A histidine stands among the mostly nonpolar side chains that line a stretch of β-strands on the target, a putative nickel-responsive regulator. Its ring can both pack against a partner and form hydrogen bonds. The binder, a 65-residue miniprotein, lays two helices across these strands.

Target sequence: MNEITRFGVSLPTDLLESFDTQIDKMGYGNRSKAIADLIRNSMIDDAWDTGQGEVVGIVTMVYDHHTSDTVNKLLTLQHDSHVTIYSTMHIHLDHDNCLEILAIRGSPAEVRKFSDATKSVRGVKHSGLVVTSKEL

Starting binder sequence: SDEIIKFLEKALKELKERLEESGVDSEEEKKEIIFTVAEGLMQVFGLDPKEAEKVLKIVEKLFNS

Predicted starting complex, target first:
Amino acid sequence: MNEITRFGVSLPTDLLESFDTQIDKMGYGNRSKAIADLIRNSMIDDAWDTGQGEVVGIVTMVYDHHTSDTVNKLLTLQHDSHVTIYSTMHIHLDHDNCLEILAIRGSPAEVRKFSDATKSVRGVKHSGLVVTSKEL
Amino acid sequence: SDEIIKFLEKALKELKERLEESGVDSEEEKKEIIFTVAEGLMQVFGLDPKEAEKVLKIVEKLFNS
């Protein structure tokens, strides 16, 4: 059943005016729909922050594959990780650089931890993470 | 589904940025690498032919703006 509840809030005027301008640009047509979407999105973000549920991630990284310390640390992180690694793709970009793509799944906390640990390894030059819910 | 297509689009855009930061200068080489990765990801996530066609069009669009 789709019951509707009404409530009131007090907001700074400049914030609300900015919000109204933004949601009009986005095509919402009314505050209630925009706020409902924000609430639903915040609940997704809360699952992300609280470690509940699972997310799917794609980690991309570029690193110097001639540095044995870097390669060994990356292998150890992947081996010890609490995320499920679906697949890895290794592409040699040039003599010094390797591109690695990881498709992973796990709790938001473990996915974030894995991504942050990878970024922190000496020799990793660039890395990025894209995540979504497990509902794939 | 549209969600996996959007997810993969974000991942391929991220990949393109990482290649550019890494000094891959050739548009043809970047496109070849991104096609290779896209094919791998489509296999990993089990995309059907219609979904796969959408992803491949996204790759083309990344290079033909």

On the binder's first helix, E21 meets that histidine, target H126, while F7 lies among target V56, I58, V130 and their neighbours. The second helix contributes V37, L41, V44 and F45. All structures and outcomes here come from a computational model that scores predicted interfaces, and none is measured. Each step is compared with the baseline, the best design so far.

## Step 1: A11G and V24I

Binder A11, on the first helix, rests against target I58, and V24, in a loop, grazes target L93. With both substituted, the design is inferior by the score. The model cannot place it reliably, so there are no new contacts to read. Glycine may remove a useful methyl group and loosen the helix.

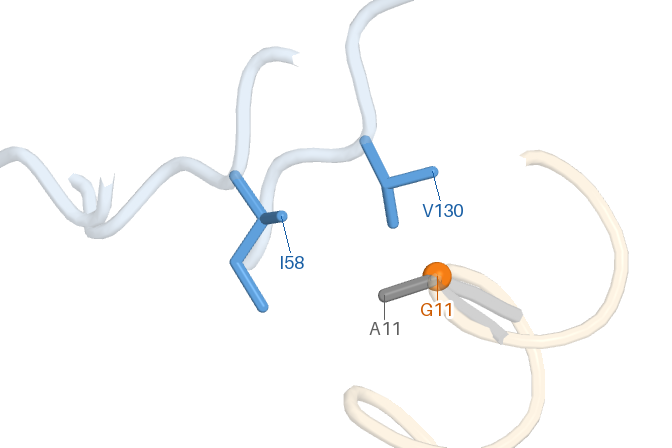
A11G near target I58 and V130, with the old side chain gray, the new residue orange and the target's residues blue. Here and below, any dashes link polar atoms that lie close in one sampled model; the description keeps to bonds found in a majority of the models.

## Step 2: S22R and F45H

These substitutions replace a serine against target V62 and a second-helix phenylalanine against target V56 and L136. The result is inferior by the score, and its position on the target is uncertain. Arginine may be too bulky for the serine's place, or histidine too polar for the phenylalanine's.

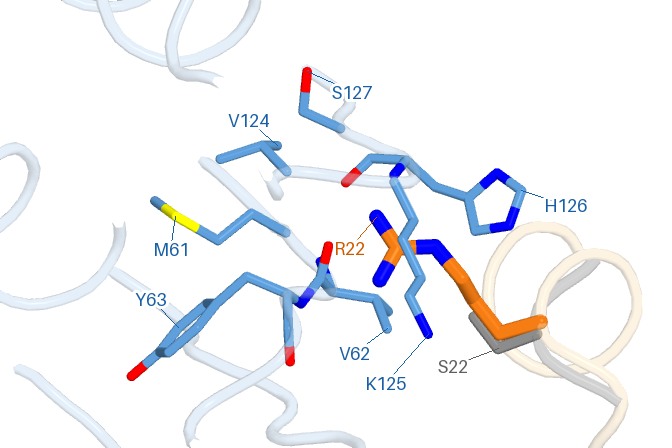
S22R beside target V62, K125 and H126.

## Step 3: A11M and F45V

Binder A11, next to target I58, grows, while F45, next to target V56 and L136, shrinks. By the score this pair is inferior, and no dependable arrangement emerges. Methionine could crowd a close contact, and valine could leave a nonpolar patch uncovered.

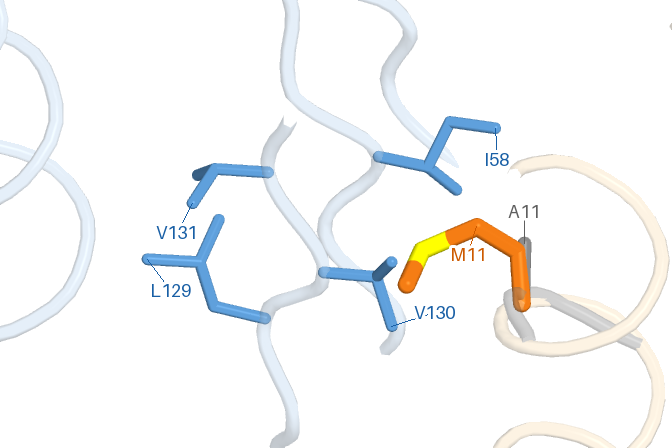
A11M with target I58, L129, V130 and V131.

## Step 4: K10Y and E21D

On the first helix, K10 leans on target V130, and E21 packs against and hydrogen bonds to target H126. The variant proves inferior by the score and has no clear placement. Aspartate keeps the charge but is one carbon shorter, so it may fall short of the histidine, though the tyrosine could equally be responsible.

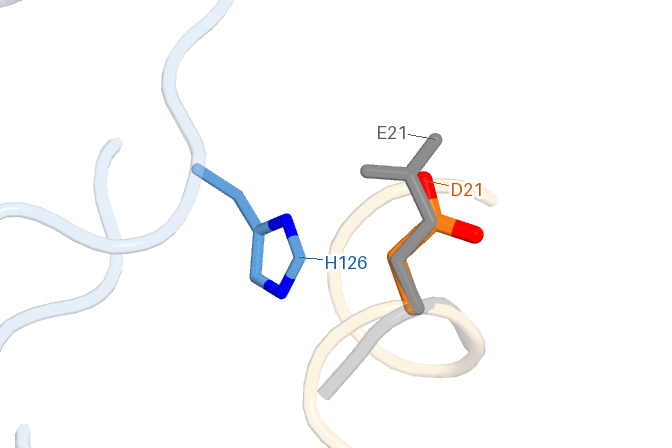
E21D beside target H126.

## Step 5: F7L and S22L

Binder F7 spans target V56, G57, I58, V130, V131, T132 and L136, while S22 touches target V62. Leucine at both positions is inferior by the score, so the starting design remains the baseline. The modelled complex is unreliable, but a plausible cost is that leucine covers less surface than the aromatic ring.

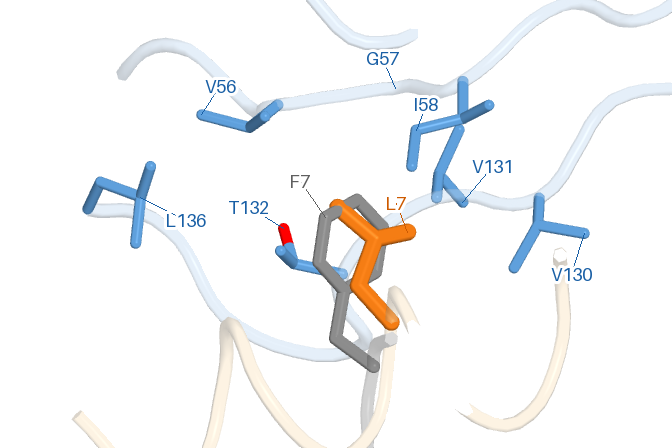
F7L among target V56, I58, V130 and L136.

## Step 6: E3M and G40H

Binder E3, early in the first helix, has no lasting contact, and G40, on the second, only brushes target M89. This variant is far superior by the score and becomes the baseline, carrying both substitutions forward.

H40 hydrogen bonds to target S87 and packs against M89, while M3 lightly touches target T132, E135 and L136. Elsewhere, binder R18 gains target T60 and binder L41 loses target M89. Replacing glycine plausibly fills a gap and steadies the helix, and removing glutamate may ease repulsion near target E135. Neither substitution is tested alone, so the credit cannot be assigned.

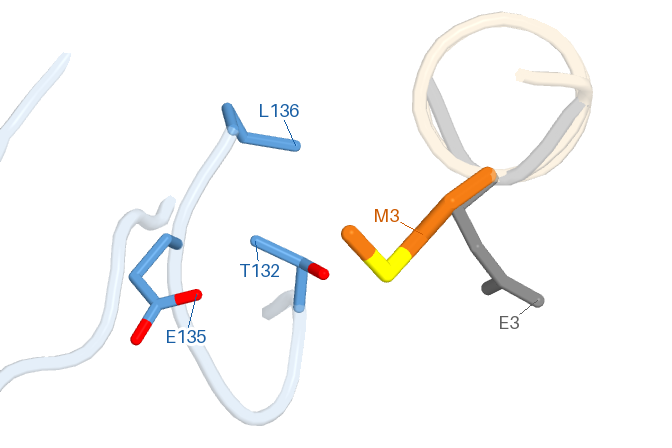
E3M near target T132, E135 and L136.

## Step 7: L8I and L41R

Both binder leucines meet target I58, L8 faintly and L41 more fully. The substituted design is far inferior to the new baseline by the score, and the model finds no convincing fit. Arginine is the likelier culprit, since burying a charge against isoleucine strips away water without supplying a polar partner.

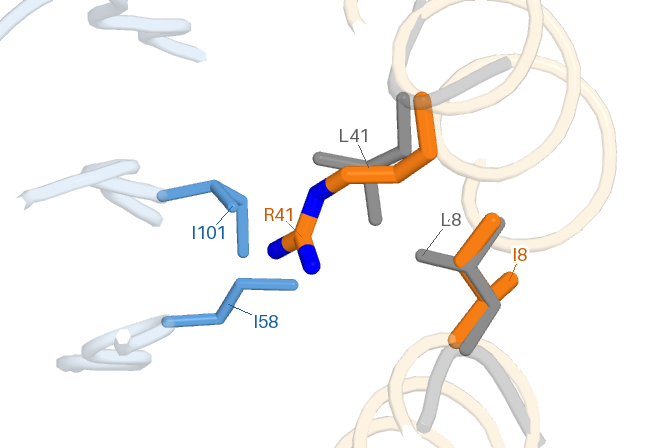
L41R and L8I with target I58 and I101.

## Step 8: F7H and E21Q

Binder F7 covers the patch around target I58 and V130, and E21 hydrogen bonds to target H126. By the score, the outcome is far inferior, with no trustworthy geometry. Both replacements roughly preserve shape, which suggests that chemistry matters: a more polar ring at position 7, the lost charge at 21, or both.

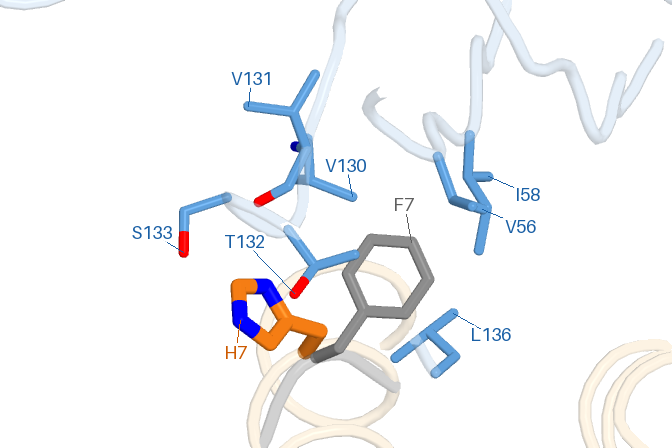
F7H among target V56, I58, V130 and T132.

## Step 9: F7W and E14H

The ring on that same patch is now enlarged, and binder E14, which lies over target G128, becomes histidine. This design is inferior by a wide margin in the score and cannot be docked with confidence. Tryptophan may be too large for the space, although the effect of H14 is unknown.

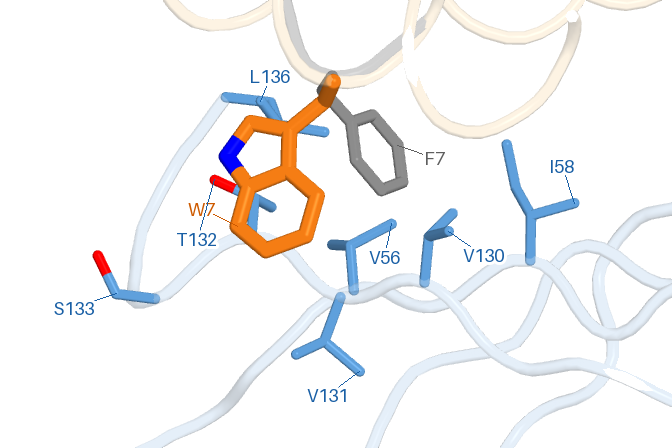
F7W with target V56, I58, V130 and L136.

## Step 10: L8V and L19E

Binder L8 skims target I58, and L19, late in the first helix, sits against target L93. The score marks the variant as far inferior, and its placement is unresolved. Glutamate probably spoils a nonpolar contact between leucines, and valine, branched close to the backbone, suits a helix less well.

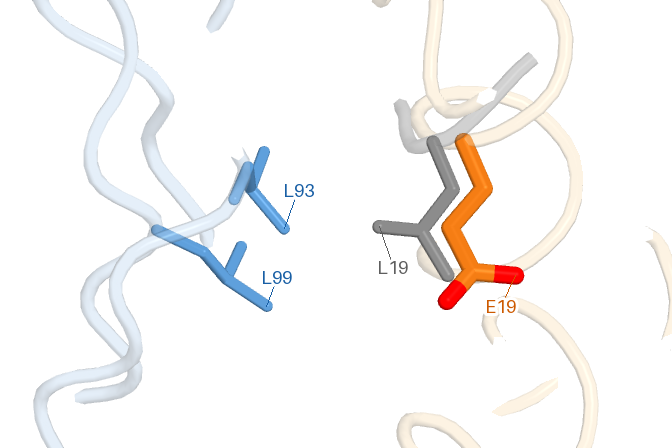
L19E beside target L93 and L99.

## Step 11: F7M and I33V

Binder F7, over the patch around target I58, changes along with second-helix I33, which just reaches target I91, L93 and L99. The pair is far inferior by the score.

Here the contacts can be read. V33 keeps the same light touches, but M7 loses target G57 and L136. Binder R18 also loses target T60 and S127, and binder V37 loses target M89, suggesting that the fit loosens well beyond the substituted positions.

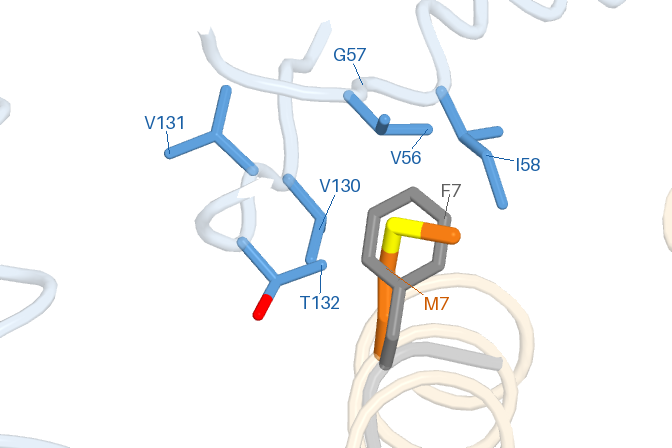
F7M among target V56, G57, I58 and V130.

## Step 12: F7M and E20S

The same F7 substitution is paired with one at binder E20, which has no regular contact with the target. Again the design is far inferior by the score.

M7 misses target G57, V130 and L136. Binder A11 gains target V130, binder R18 loses target T60, and binder D2 approaches the like charge of target D37. Two large losses sharing F7M point toward it as the cause, perhaps because a flexible chain cannot replace a broad, rigid ring.

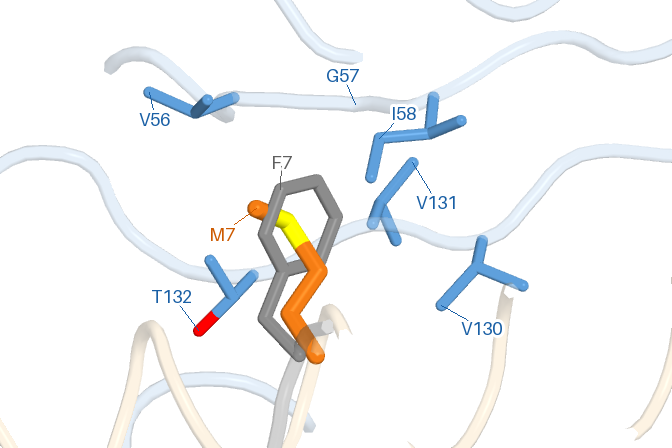
F7M with target V56, I58, V131 and T132.

## Step 13: R18F and E29R

Binder R18 lies along target T60, H126 and S127, while E29, on the second helix, makes no consistent contact. The variant is superior by the score, and both substitutions enter the baseline.

F18 keeps the arginine's partners and adds target G128, and R29 hydrogen bonds to the backbone of target H92. Binder S22 loses target V62. A flat ring may suit the open surface beside a glycine, and arginine has the reach to donate a bond to a strand's backbone. Either or both could explain the gain.

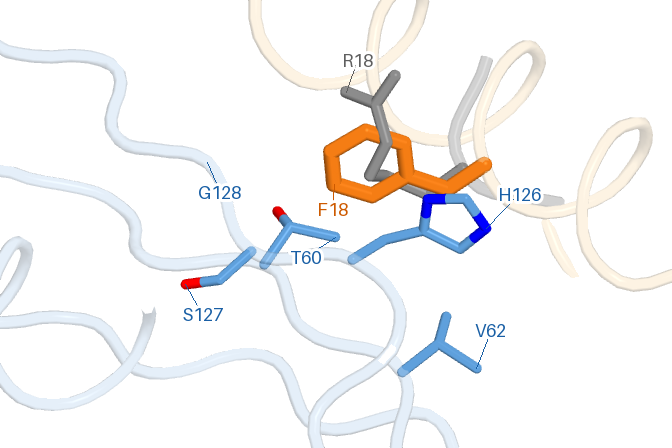
R18F with target T60, H126, S127 and G128.

## Step 14: F7Q and V44T

Binder F7 still covers target V56 to I58 and V130 to T132, and V44 rests on target Y86 and S87. Making both polar is far inferior by the score. No reliable complex is predicted, possibly because both patches lose their nonpolar partners.

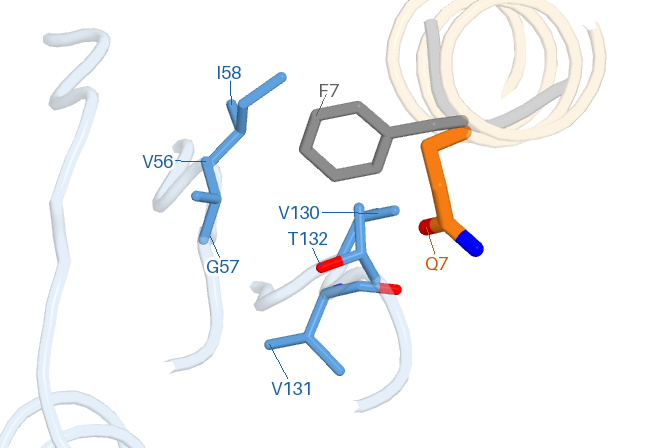
F7Q among target V56, I58, V130 and T132.

## Step 15: I4A and F7Q

Glutamine again replaces F7 over those strands, now alongside a trimming of binder I4, which scarcely reaches target L136. By the score this too is far inferior, and the binder's position is in doubt. Since I4 makes so little contact, suspicion falls mainly on the loss of the ring.

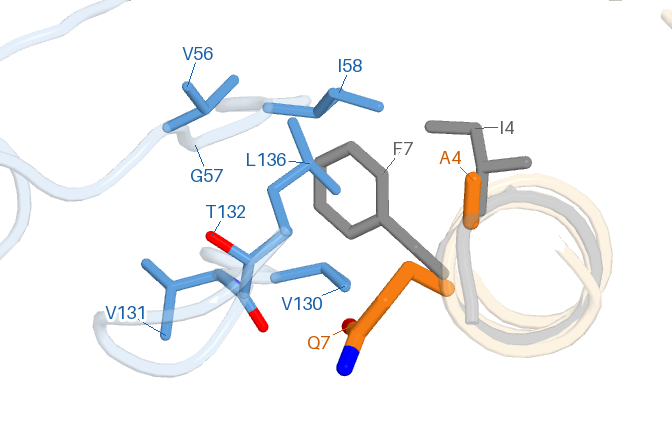
F7Q and I4A near target V56, I58, V130 and L136.

## Step 16: E14Q and H40K

Binder E14 lies over target G128, and H40 bonds to target S87 while packing against M89. The score is essentially unchanged, and the baseline stays.

Q14 keeps its contact, K40 retains target M89 without the hydrogen bond, and binder L15 gains target I101. Packing may therefore matter more than the charge at 14 or the bond at 40, unless opposing effects cancel.

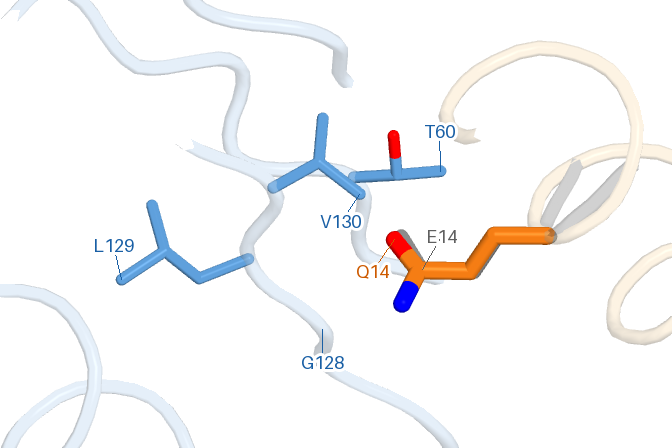
E14Q near target T60, G128 and V130.

## Step 17: M3H and I4V

Binder M3 now packs against target L136, which I4 only grazes. The variant is about level with the baseline by the score and is not kept. H3 reaches target R40 and I44 and hydrogen bonds to target T132, while V4 keeps the faint touch. This edge seems tolerant, and new contacts need not improve predicted binding.

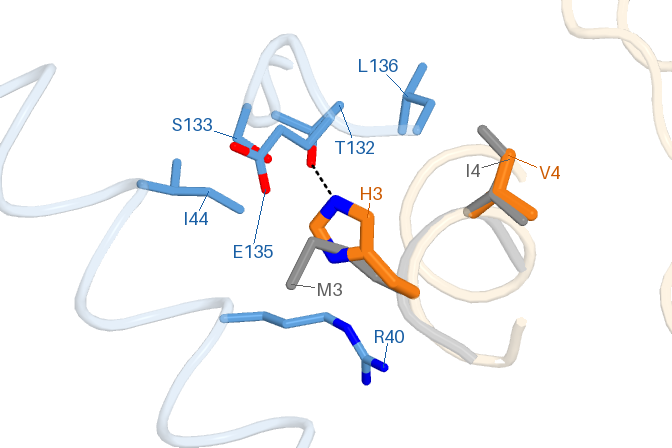
M3H and I4V with target R40, I44, T132 and L136.

## Step 18: F7L and F18N

Two binder rings are replaced: F7, around target I58 and V130, and F18, on target T60 and H126 to G128. The design is inferior by the score. L7 holds most of its patch but loses target G57, and N18 trades the ring's packing for a hydrogen bond to target T60. That bond apparently does not make up for the lost coverage.

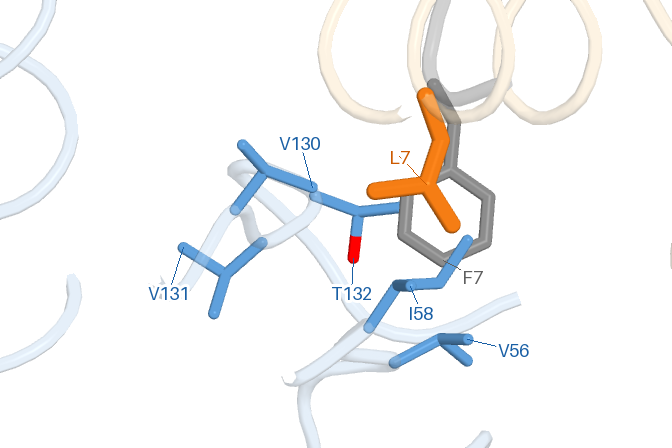
F7L among target V56, I58, V130, V131 and T132.

## What the target wants

The best design comes from step 13 and carries E3M, R18F, E29R and G40H. It is far superior to the start by the score, and its interface is predicted with confidence.

Final binder sequence: SDMIIKFLEKALKELKEFLEESGVDSEERKKEIIFTVAEHLMQVFGLDPKEAEKVLKIVEKLFNS

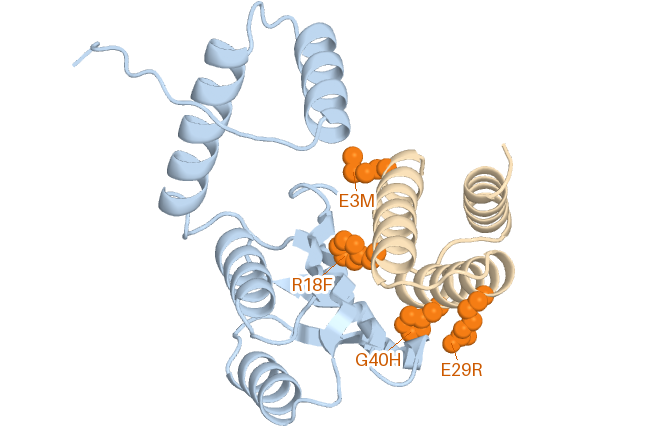
The final complex, with the target pale blue, the binder pale orange and side chains that differ from the start as orange spheres.

The predictions favor broad, largely nonpolar coverage of the target's strands. The best-supported preference is phenylalanine at binder position 7, over target V56 to I58 and V130 to T132. Every variant with leucine, methionine, histidine, tryptophan or glutamine there is inferior, although each carries a second substitution. The favored design adds another ring, F18, across target T60 and H126 to G128, and keeps A11 small and L15, L19, V37, L41, V44 and F45 nonpolar.

Its hydrogen bonds run from binder E21 to target H126, from R29 to the backbone of target H92, and from H40 to target S87. Position 40 appears chiefly to need a side chain that reaches target M89, since lysine is tolerated, as are histidine at 3 and glutamine at 14. As far as paired substitutions can show, the predictions discourage replacing F7, putting charge at 19 or 41, resizing A11, and making the nonpolar contacts at 44 and 45 smaller or more polar.